A Nanobody Against the Helical Face of a Sel1 Repeat Protein

A single glutamine stands out on this target site: it is a polar side chain in a stretch of helix lined largely with alanine and isoleucine. A binder that covers this surface has to satisfy the glutamine while also resting against its greasy neighbours. The target is a Sel1 repeat family protein from Gammaproteobacteria, and the binder is a nanobody of 120 residues. Sel1 repeats are short helical units that often mediate contacts between proteins. No laboratory binding data enter this account: the structures and the outcomes alike are computed predictions.

Target sequence: MIFKTLRYSVLLGLLISGQTFASTVFEDTLQEAKNGNPQAQSKLGNMYAEGRGTEQNNVKAFIWMSAAKANGDTASEHSLNTLRKRMSLKEVIDGQAKAAKCIGSHYQRCK
Starting nanobody sequence: EVQLVESGGGLVQAGGSLRLSCAASGFTISSHIMYWYRQAPGKEREWVAAISDDGETEYADSVKGRFTISRDNSKNTVYLQMNSLKPEDTAVYYCNVYLWTSSGPLLGYWGQGTQVTVSS

Folding the sequences together gives this model.
Amino acid sequence: MIFKTLRYSVLLGLLISGQTFASTVFEDTLQEAKNGNPQAQSKLGNMYAEGRGTEQNNVKAFIWMSAAKANGDTASEHSLNTLRKRMSLKEVIDGQAKAAKCIGSHYQRCK
Amino acid sequence: EVQLVESGGGLVQAGGSLRLSCAASGFTISSHIMYWYRQAPGKEREWVAAISDDGETEYADSVKGRFTISRDNSKNTVYLQMNSLKPEDTAVYYCNVYLWTSSGPLLGYWGQGTQVTVSS
């Protein structure tokens, strides 16, 4: 009884501690994208477009794919064209305004 | 060089109408989404209307049913027909487009604006 309880408490404590010190792929990709890494910006855009590691969001996908394109990532031009075909006009209106601000602020204002 | 020049603003009585024009130069509007924004004194600039390259339109709720955005690609010009004007429509109205530069960045281009004043 005590031996089983101690085992579960230790395992639970390690999982909580591990989660506290680990960063997600999304968090790492976001940090690198903010630092101006075009491959990270492209990856982050695709993560938002597909809802991988974050909630799916066309507007945020558009913002980060646009940042990657602005930094010379040629794959993101194709990704943007594909994304735009499924975006509503309202989403594109919001996305264009926010993408221009994100790029113009050197990736500091990308919300 | 890219330029947007708004015209057609003025003073009008509530319930009246105005038609704004935005003449574009340095690019052709035919393949771009064109925008109207406005800024009232002491307020943030707010989106009013947009028209896509294929003629789809969207409007802010505050102007829907009263304002109509249109384009004439042959004149490289965008219009905003404003009907049933209210004092709260008083603002500087701006035309806007977002263009990819040849060096890569997506940039927003703005005109100098045209004043619309609606008196009670």
């Amino acid at each position: 009884m005590i031996f089983k309880t101690l085992r579960y408490s230790v395992l639970l404590g390690l999982l909580i501690s591990g989660q506290t010190f680990a960063s997600t792929v999304f968090e790492d990709t976001l940090q690198e994208a903010k630092n101006g890494n075009p491959q990270a910006q492209s990856k982050l855009g695709n993560m938002y477009a597909e809802g991988r590691g974050t909630e799916q969001n066309n507007v945020k996908a558009f913002i980060w794919m646009s940042a990657a394109k602005a930094n010379g990532d040629t794959a993101s031009e194709h990704s943007l064209n594909t994304l735009r075909k499924r975006m509503s006009l309202k989403e594109v209106i919001d996305g264009q305004a926010k993408a221009a601000k994100c790029i113009g602020s050197h990736y500091q204002r990308c919300k | 060089e890219v330029q947007l020049v708004e015209s057609g603003g003025g003073l009008v009585q509530a319930g009246g109408s105005l038609r704004l024009s935005c003449a574009a130069s340095g690019f052709t509007i035919s393949s771009h989404i064109m925008y109207w924004y406005r800024q009232a004194p002491g307020k943030e600039r707010e989106w009013v209307a947009a028209i896509s390259d294929d003629g789809e339109t969207e409007y802010a709720d505050s102007v829907k049913g009263r304002f109509t955005i249109s384009r004439d690609n042959s004149k490289n010009t965008v219009y905003l027909q404003m009907n049933s004007l209210k004092p709260e429509d008083t603002a500087v109205y701006y035309c806007n487009v977002y263009l990819w530069t040849s060096s890569g960045p997506l940039l927003g281009y703005w005109g100098q604006g045209t004043q619309v004043t609606v008196s009670s």

Residues are numbered sequentially along each chain, not by an antibody scheme. The glutamine is Gln96 of the target. In the starting model, the nanobody's Tyr35, in CDR1, hydrogen-bonds to it and rests against the target's Ile93. Trp47 of the framework and Ala50 of CDR2 also meet Ile93. Ile33 of CDR1 lies on the target's Leu89 and Val92, while Ser52, Glu56 and Glu58 of CDR2 gather around Leu89, with Glu58 reaching Lys90 and Ile93 as well. In CDR3, Tyr98 covers the target's Gln96, Ala97 and Ala100, and Trp100 lies across Ser66, Lys69, Ala70 and Leu80. One pairing looks awkward: the nanobody's Lys64 sits near the target's Lys90, like charge facing like. This starting design is the first current lead.

Against the current lead, Y35W and Y98S together are predicted to leave the nanobody a far poorer binder. Trp35 reaches the target's Val92, Ile93 and Gln96, but the hydrogen bond to Gln96 is gone. Ser98 makes only slight contact with Gln96, where Tyr98 had also covered Ala97 and Ala100. The nanobody shifts on the surface, and Trp100 loses Ser66 and Ala70. A likely reason is that serine is too small to replace the tyrosine ring, though the pair cannot be separated. The lead is unchanged.

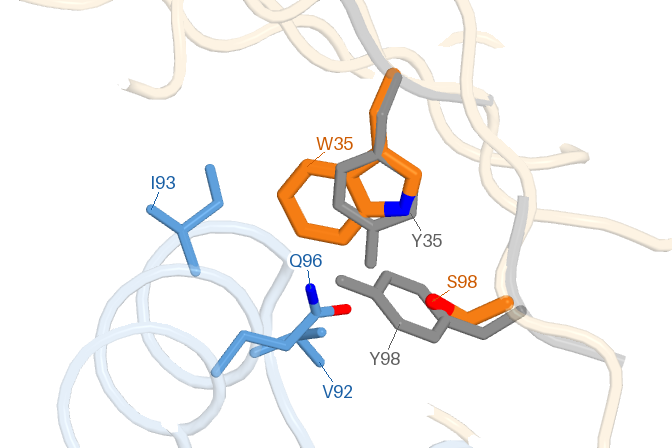
Close-up of Y35W and Y98S, with the old side chains in gray, the new ones in orange and the target's Val92, Ile93 and Gln96 in blue. These views use one predicted model apiece and draw its polar contacts as dashes; the description keeps to bonds found in a majority of the models.

Following Y35W and L106T, the modelled complex with the target is far less stable. Trp35 again touches Val92, Ile93 and Gln96 without the hydrogen bond. Leu106, in CDR3, had lightly touched Gln96, Ala99, Ala100 and Ile103; Thr106 has no steady contact. The nanobody shifts again, and Tyr98 loses Gln96 and Ala97, while Ile33 gains Arg84 and Leu107 gains Gln96. The smaller, more polar threonine probably suits the alanine-rich surface less well than leucine, but Trp35 may matter as much. The lead stays.

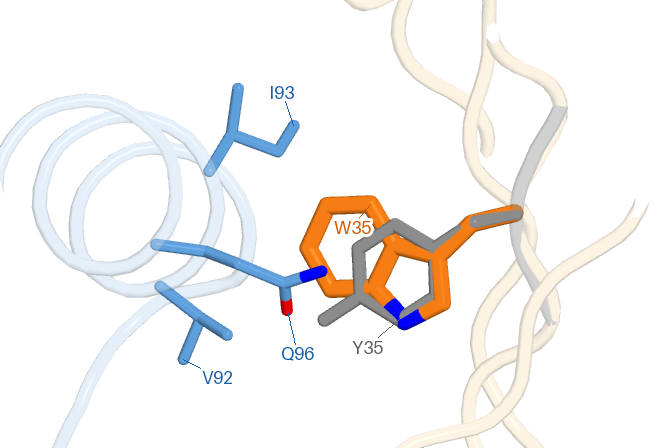
Close-up of Y35W beside the target's Val92, Ile93 and Gln96.

Binding-wise, the Y98F, L106Y variant is predicted to be impaired, plainly but not drastically. Phe98 keeps Gln96 and gains the target's Phe62, but gives up Ala97 and Ala100. Tyr106 still only grazes Gln96 and Ala100. As the nanobody moves, its Asn96 gains a hydrogen bond to the target's Gln96, Tyr35 leaves Ile93, and Trp100 trades Ala70 for Glu77. Removing the hydroxyl of Tyr98 makes that side chain less polar, which may favor its move toward Phe62. The earlier lead is kept.

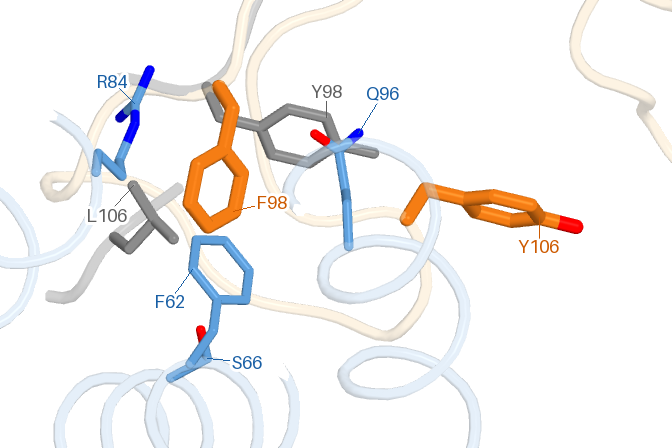
Close-up of Y98F and L106Y, with the target's Phe62, Ser66, Arg84 and Gln96.

Here S52K with L106I lowers predicted binding by a wide margin. Lys52 still rests on Leu89, as Ser52 did, but Ile106 loses the light contacts that Leu106 made with Gln96, Ala99, Ala100 and Ile103. The added positive charge may be unwelcome in a region that includes the target's Lys90, although the contacts show no direct clash. The starting design remains the lead.

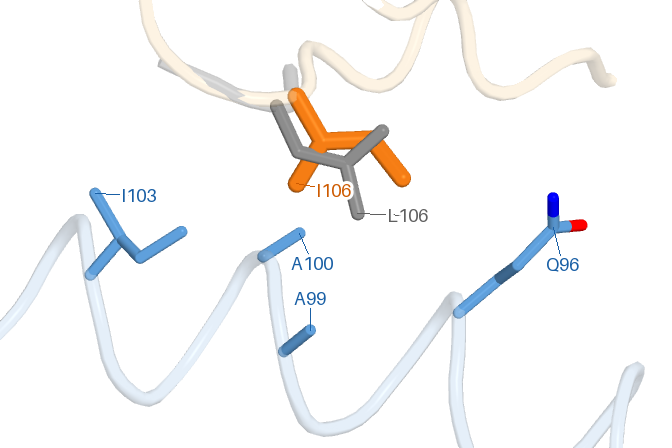
Close-up of L106I, with the target's Gln96, Ala99, Ala100 and Ile103.

Note on T57L with W100D: predicted binding goes down sharply. Leu57 touches Leu89 as lightly as Thr57 did. Asp100 forms a salt bridge with the target's Arg84 and sits against Asn81, but abandons Ser66, Lys69, Ala70 and Leu80. The nanobody shifts; Ala50 gains Leu89 and the backbone of Ser102 gains a hydrogen bond to Glu77, while Tyr98 loses Ala97 and Ala100. The new salt bridge probably does not repay the loss of the broad tryptophan ring. The variant is set aside.

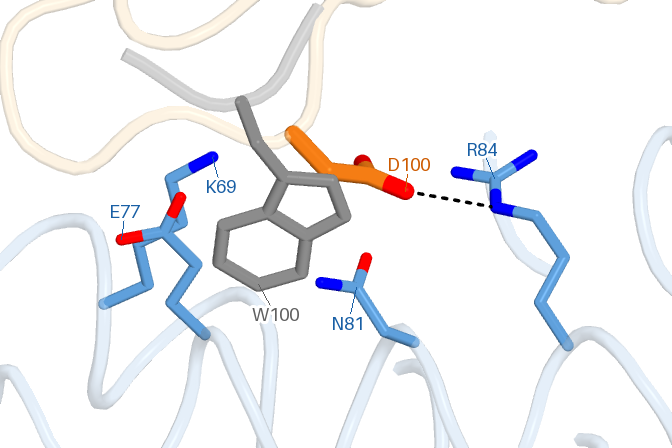
Close-up of W100D, with the target's Lys69, Glu77, Asn81 and Arg84.

Against the current lead, T57L and G104D together are predicted to leave the nanobody a poorer binder. Leu57 again adds nothing to the faint touch on Leu89. At position 104, the slight contact passes from Ala70 to Lys69, whose charge should suit an aspartate. Elsewhere Trp100 gains Phe62 and Arg84, Ile33 loses Val92, Tyr98 loses Ala97, and Lys64 is no longer near Lys90. With gains and losses so mixed, the contacts do not clearly explain the result. The lead does not change.

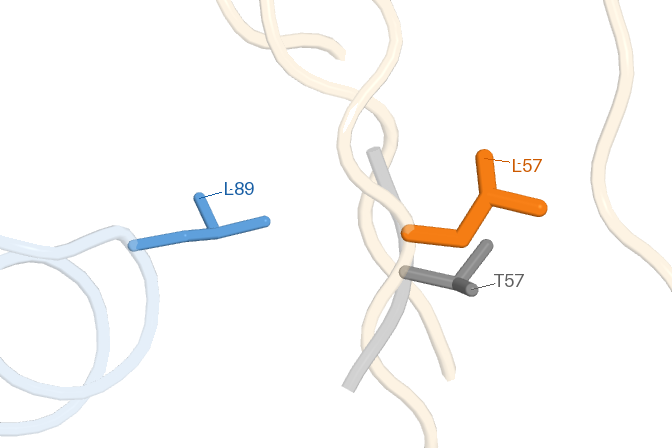
Close-up of T57L beside the target's Leu89.

Following A50Y, T57M, Y98H and L106I, the modelled complex with the target is far less stable. The model finds no placement reliable enough to read new contacts from, so only the old ones can be discussed: Ala50 against Ile93, Thr57 lightly on Leu89, Tyr98 over Gln96, Ala97 and Ala100, and Leu106 grazing its neighbours. Tyrosine is much larger than alanine and may crowd position 50, but any of the four substitutions could contribute. The lead holds.

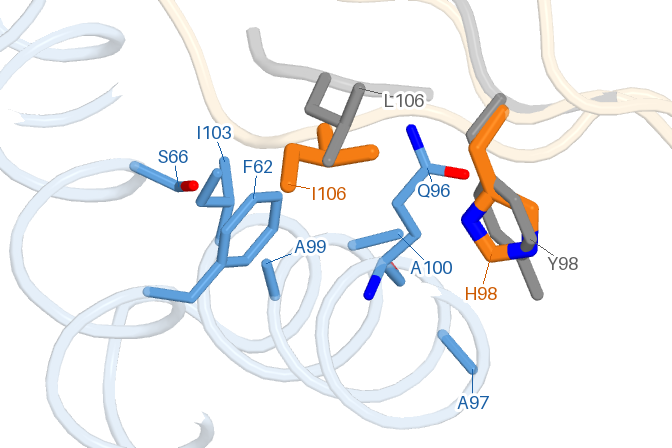
Close-up of Y98H and L106I, with the target's Phe62, Ser66, Gln96, Ala97, Ala99, Ala100 and Ile103.

Binding-wise, the E58F, W100Q variant is predicted to be badly impaired. Phe58 touches the same Leu89, Lys90 and Ile93 as Glu58. Gln100 hydrogen-bonds to Lys69 and rests against it, but loses Ser66, Ala70 and Leu80. Leu106 gains Gln96, Ile33 loses Val92, and Lys64 moves away from Lys90. The smaller, polar glutamine is probably a weak substitute for tryptophan beside Ala70 and Leu80, though the lost charge at position 58 may also count. The starting design is still the lead.

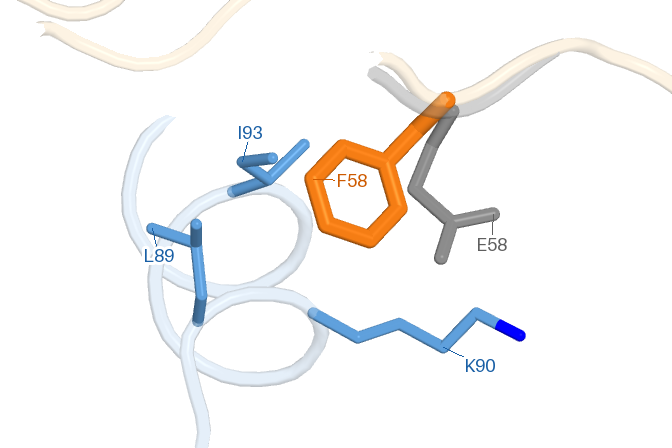
Close-up of E58F, with the target's Leu89, Lys90 and Ile93.

Here E58N with G104V lowers predicted binding by a large amount. Asn58 keeps Leu89 but lets go of Lys90 and Ile93. Val104 has no steady contact, where Gly104 had lightly touched Ala70. Leu106 gains Ala99, and Lys64 is no longer close to Lys90. Asparagine is shorter than glutamate and carries no negative charge to offer Lys90, a plausible part of the loss. The variant is not carried forward.

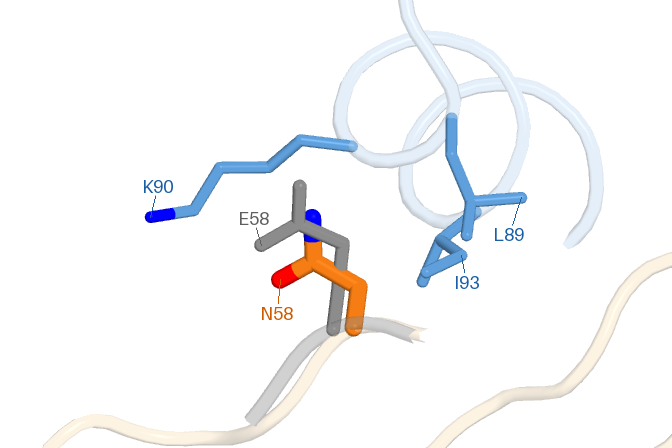
Close-up of E58N, with the target's Leu89, Lys90 and Ile93.

Note on Y35F, A50M, Y98F and S103K: predicted binding goes down steeply. Again no trustworthy placement emerges, and the new side chains cannot be assigned contacts. In the lead, Tyr35 bonds to Gln96 and rests on Ile93, Ala50 meets Ile93, Tyr98 covers Gln96, Ala97 and Ala100, and Ser103 just touches Ala70. Phenylalanine has no hydroxyl, so Phe35 cannot supply the side-chain hydrogen bond to Gln96; this may contribute, alongside the other three substitutions. The lead stands.

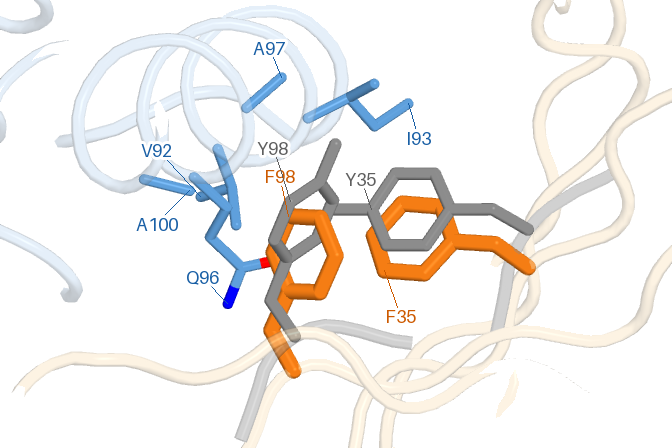
Close-up of Y98F and Y35F, with the target's Val92, Ile93, Gln96, Ala97 and Ala100.

Against the current lead, I33T, A50V, T57A and L106V together are predicted to leave the nanobody a far poorer binder. This complex, too, lacks a dependable placement. The residues replaced are Ile33 on Leu89 and Val92, Ala50 on Ile93, Thr57 at the edge of Leu89, and Leu106 near Gln96 and the alanines. Threonine is more polar than isoleucine, which may suit Leu89 and Val92 poorly, but the four effects cannot be told apart. The lead is retained.

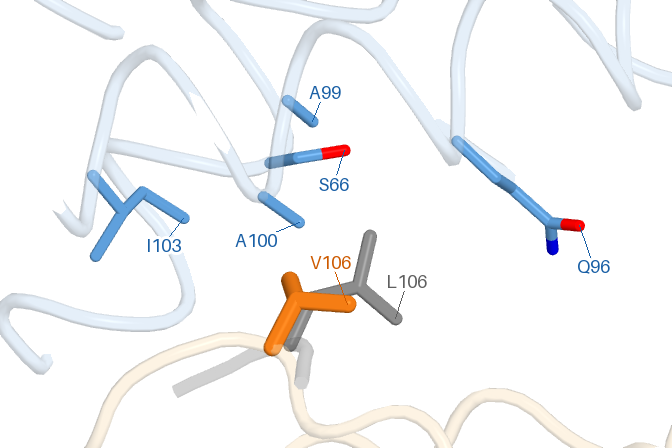
Close-up of L106V, with the target's Ser66, Gln96, Ala99, Ala100 and Ile103.

Following E56Y, Y98L, P105L and G108Y, the modelled complex with the target is far less stable. Tyr56 has a looser hold on Leu89 than Glu56. Leu98 keeps Gln96 but loses Ala97 and Ala100. Leu105 brushes only Ile103, where Pro105 also touched Ala70. There are gains: Tyr108 rests on Ala100, and the nanobody's Asp53 forms a salt bridge with Arg84. Leucine lacks the aromatic ring of Tyr98, and this may outweigh them. The starting design remains the lead.

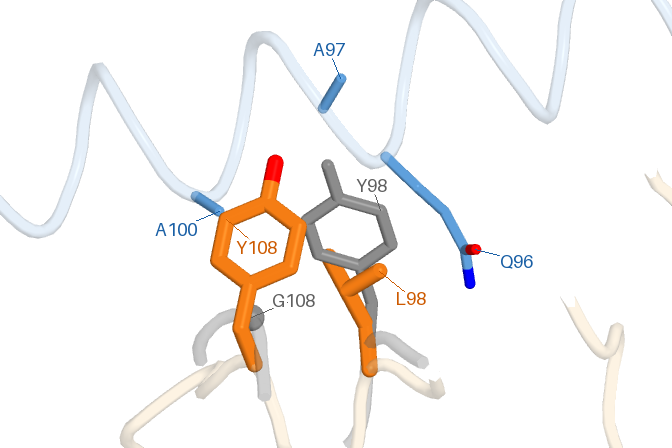
Close-up of Y98L and G108Y, with the target's Gln96, Ala97 and Ala100.

Binding-wise, the I29V, D53E variant is predicted to be improved, by a plain margin. Position 29, in CDR1, has no steady contact with the target before or after. Position 53, in CDR2, had none in the lead, but Glu53 forms a salt bridge with the target's Arg84. Glutamate keeps the negative charge of aspartate on a longer side chain, which probably helps it reach the arginine. The contacts point to Glu53, but I29V is not tested apart from it. This variant becomes the current lead.

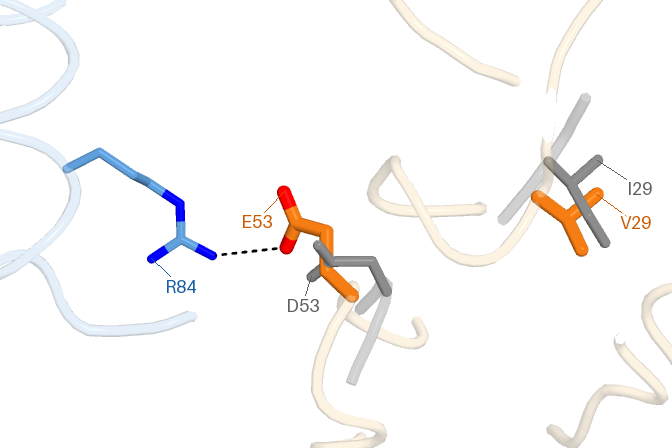
Close-up of D53E and I29V beside the target's Arg84.

Here I33V with S52N raises predicted binding, again plainly. In the current lead Ile33 rests on Val92; the smaller Val33 makes only light contact with Arg84, Leu89, Val92 and Gln96. Asn52 stays against Leu89, as Ser52 did. These contacts do not explain the gain, and the two substitutions cannot be credited separately. Both are carried forward in the new lead.

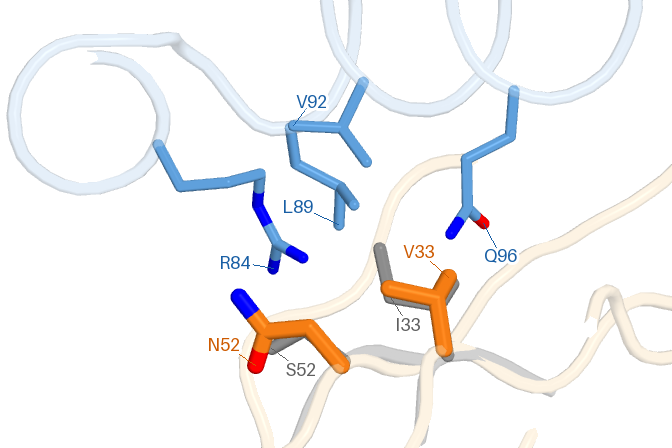
Close-up of I33V and S52N, with the target's Arg84, Leu89, Val92 and Gln96.

Note on V33A, Y35F, E56H and E58S: predicted binding goes down heavily. The model offers no reliable placement. What is replaced is Val33 with its light contacts, Tyr35 with its hydrogen bond to Gln96, Glu56 at the edge of Leu89, and Glu58 on Leu89, Lys90 and Ile93. Serine is short and uncharged, so Ser58 cannot offer Lys90 the negative charge of glutamate; that may be one cause among several. The lead is unchanged.

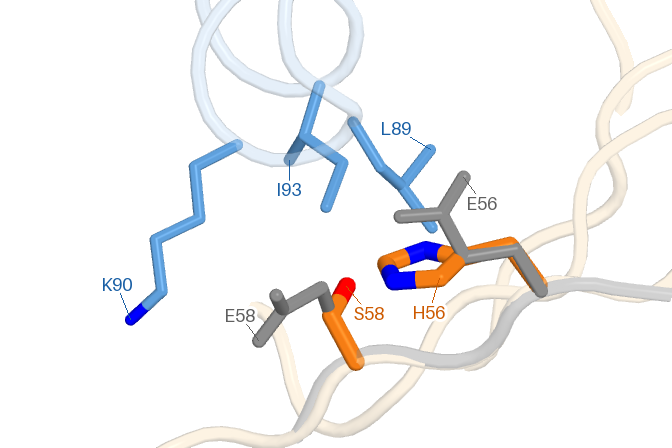
Close-up of E58S and E56H, with the target's Leu89, Lys90 and Ile93.

Against the current lead, D54G, S103A, P105G and L106F together are predicted to leave the nanobody a better binder, by a plain margin. Positions 54 and 103 have no steady contact before or after, and Gly105 gives up the light touch of Pro105 on Ala70 and Ile103. Phe106 settles firmly on Gln96, Ala99 and Ala100, which Leu106 only grazed. A larger, wholly nonpolar ring probably suits the alanines; Tyr106, which carries a hydroxyl, made only light contact in its own variant. The other three substitutions may also contribute. This variant becomes the lead.

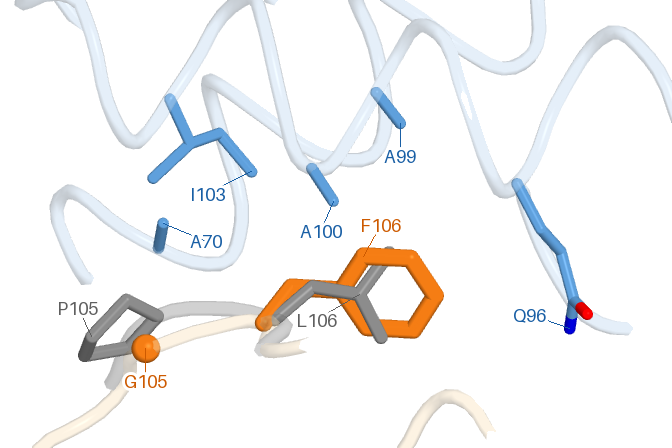
Close-up of L106F and P105G, with the target's Ala70, Gln96, Ala99, Ala100 and Ile103.

That last variant is the best design overall, and its binding is predicted to be far better than that of the starting nanobody. It carries I29V, I33V, S52N, D53E, D54G, S103A, P105G and L106F.

Final nanobody sequence: EVQLVESGGGLVQAGGSLRLSCAASGFTVSSHVMYWYRQAPGKEREWVAAINEGGETEYADSVKGRFTISRDNSKNTVYLQMNSLKPEDTAVYYCNVYLWTSAGGFLGYWGQGTQVTVSS

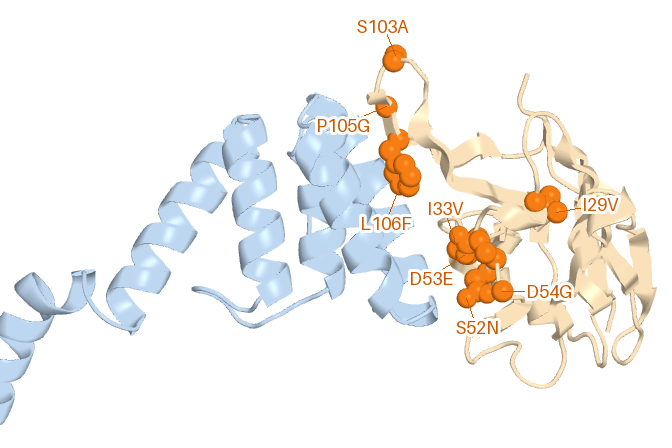
The whole final complex, with the target in pale blue, the nanobody in pale orange and the side chains that differ from the start as orange spheres.

The predictions favor a nanobody that meets this target with aromatic side chains on the helix around Gln96 and acidic ones near its basic residues. Position 35 is best left as tyrosine, which both bonds to Gln96 and rests on Ile93; every variant with tryptophan or phenylalanine there fares worse. Position 98 also favors tyrosine, since serine, phenylalanine, histidine and leucine all appear in weaker variants. Position 100 favors tryptophan, whose broad ring spans Ser66, Lys69 and Ala70. At position 106, phenylalanine appears in an improved variant, while threonine, tyrosine, isoleucine and valine appear only in weaker ones.

In CDR2, Glu53 pairs with Arg84, and Glu58 sits well against Leu89, Lys90 and Ile93. Asn52 is compatible with Leu89, whereas Lys52 appears in a much weaker variant. Position 50 seems to want something small: alanine fits against Ile93, and no larger replacement appears in a successful variant. Things to avoid, on this evidence, are trading the CDR3 aromatics for small or polar side chains and giving up the acid at position 58. Substitutions are always made in groups here, so these remain predicted preferences rather than isolated effects.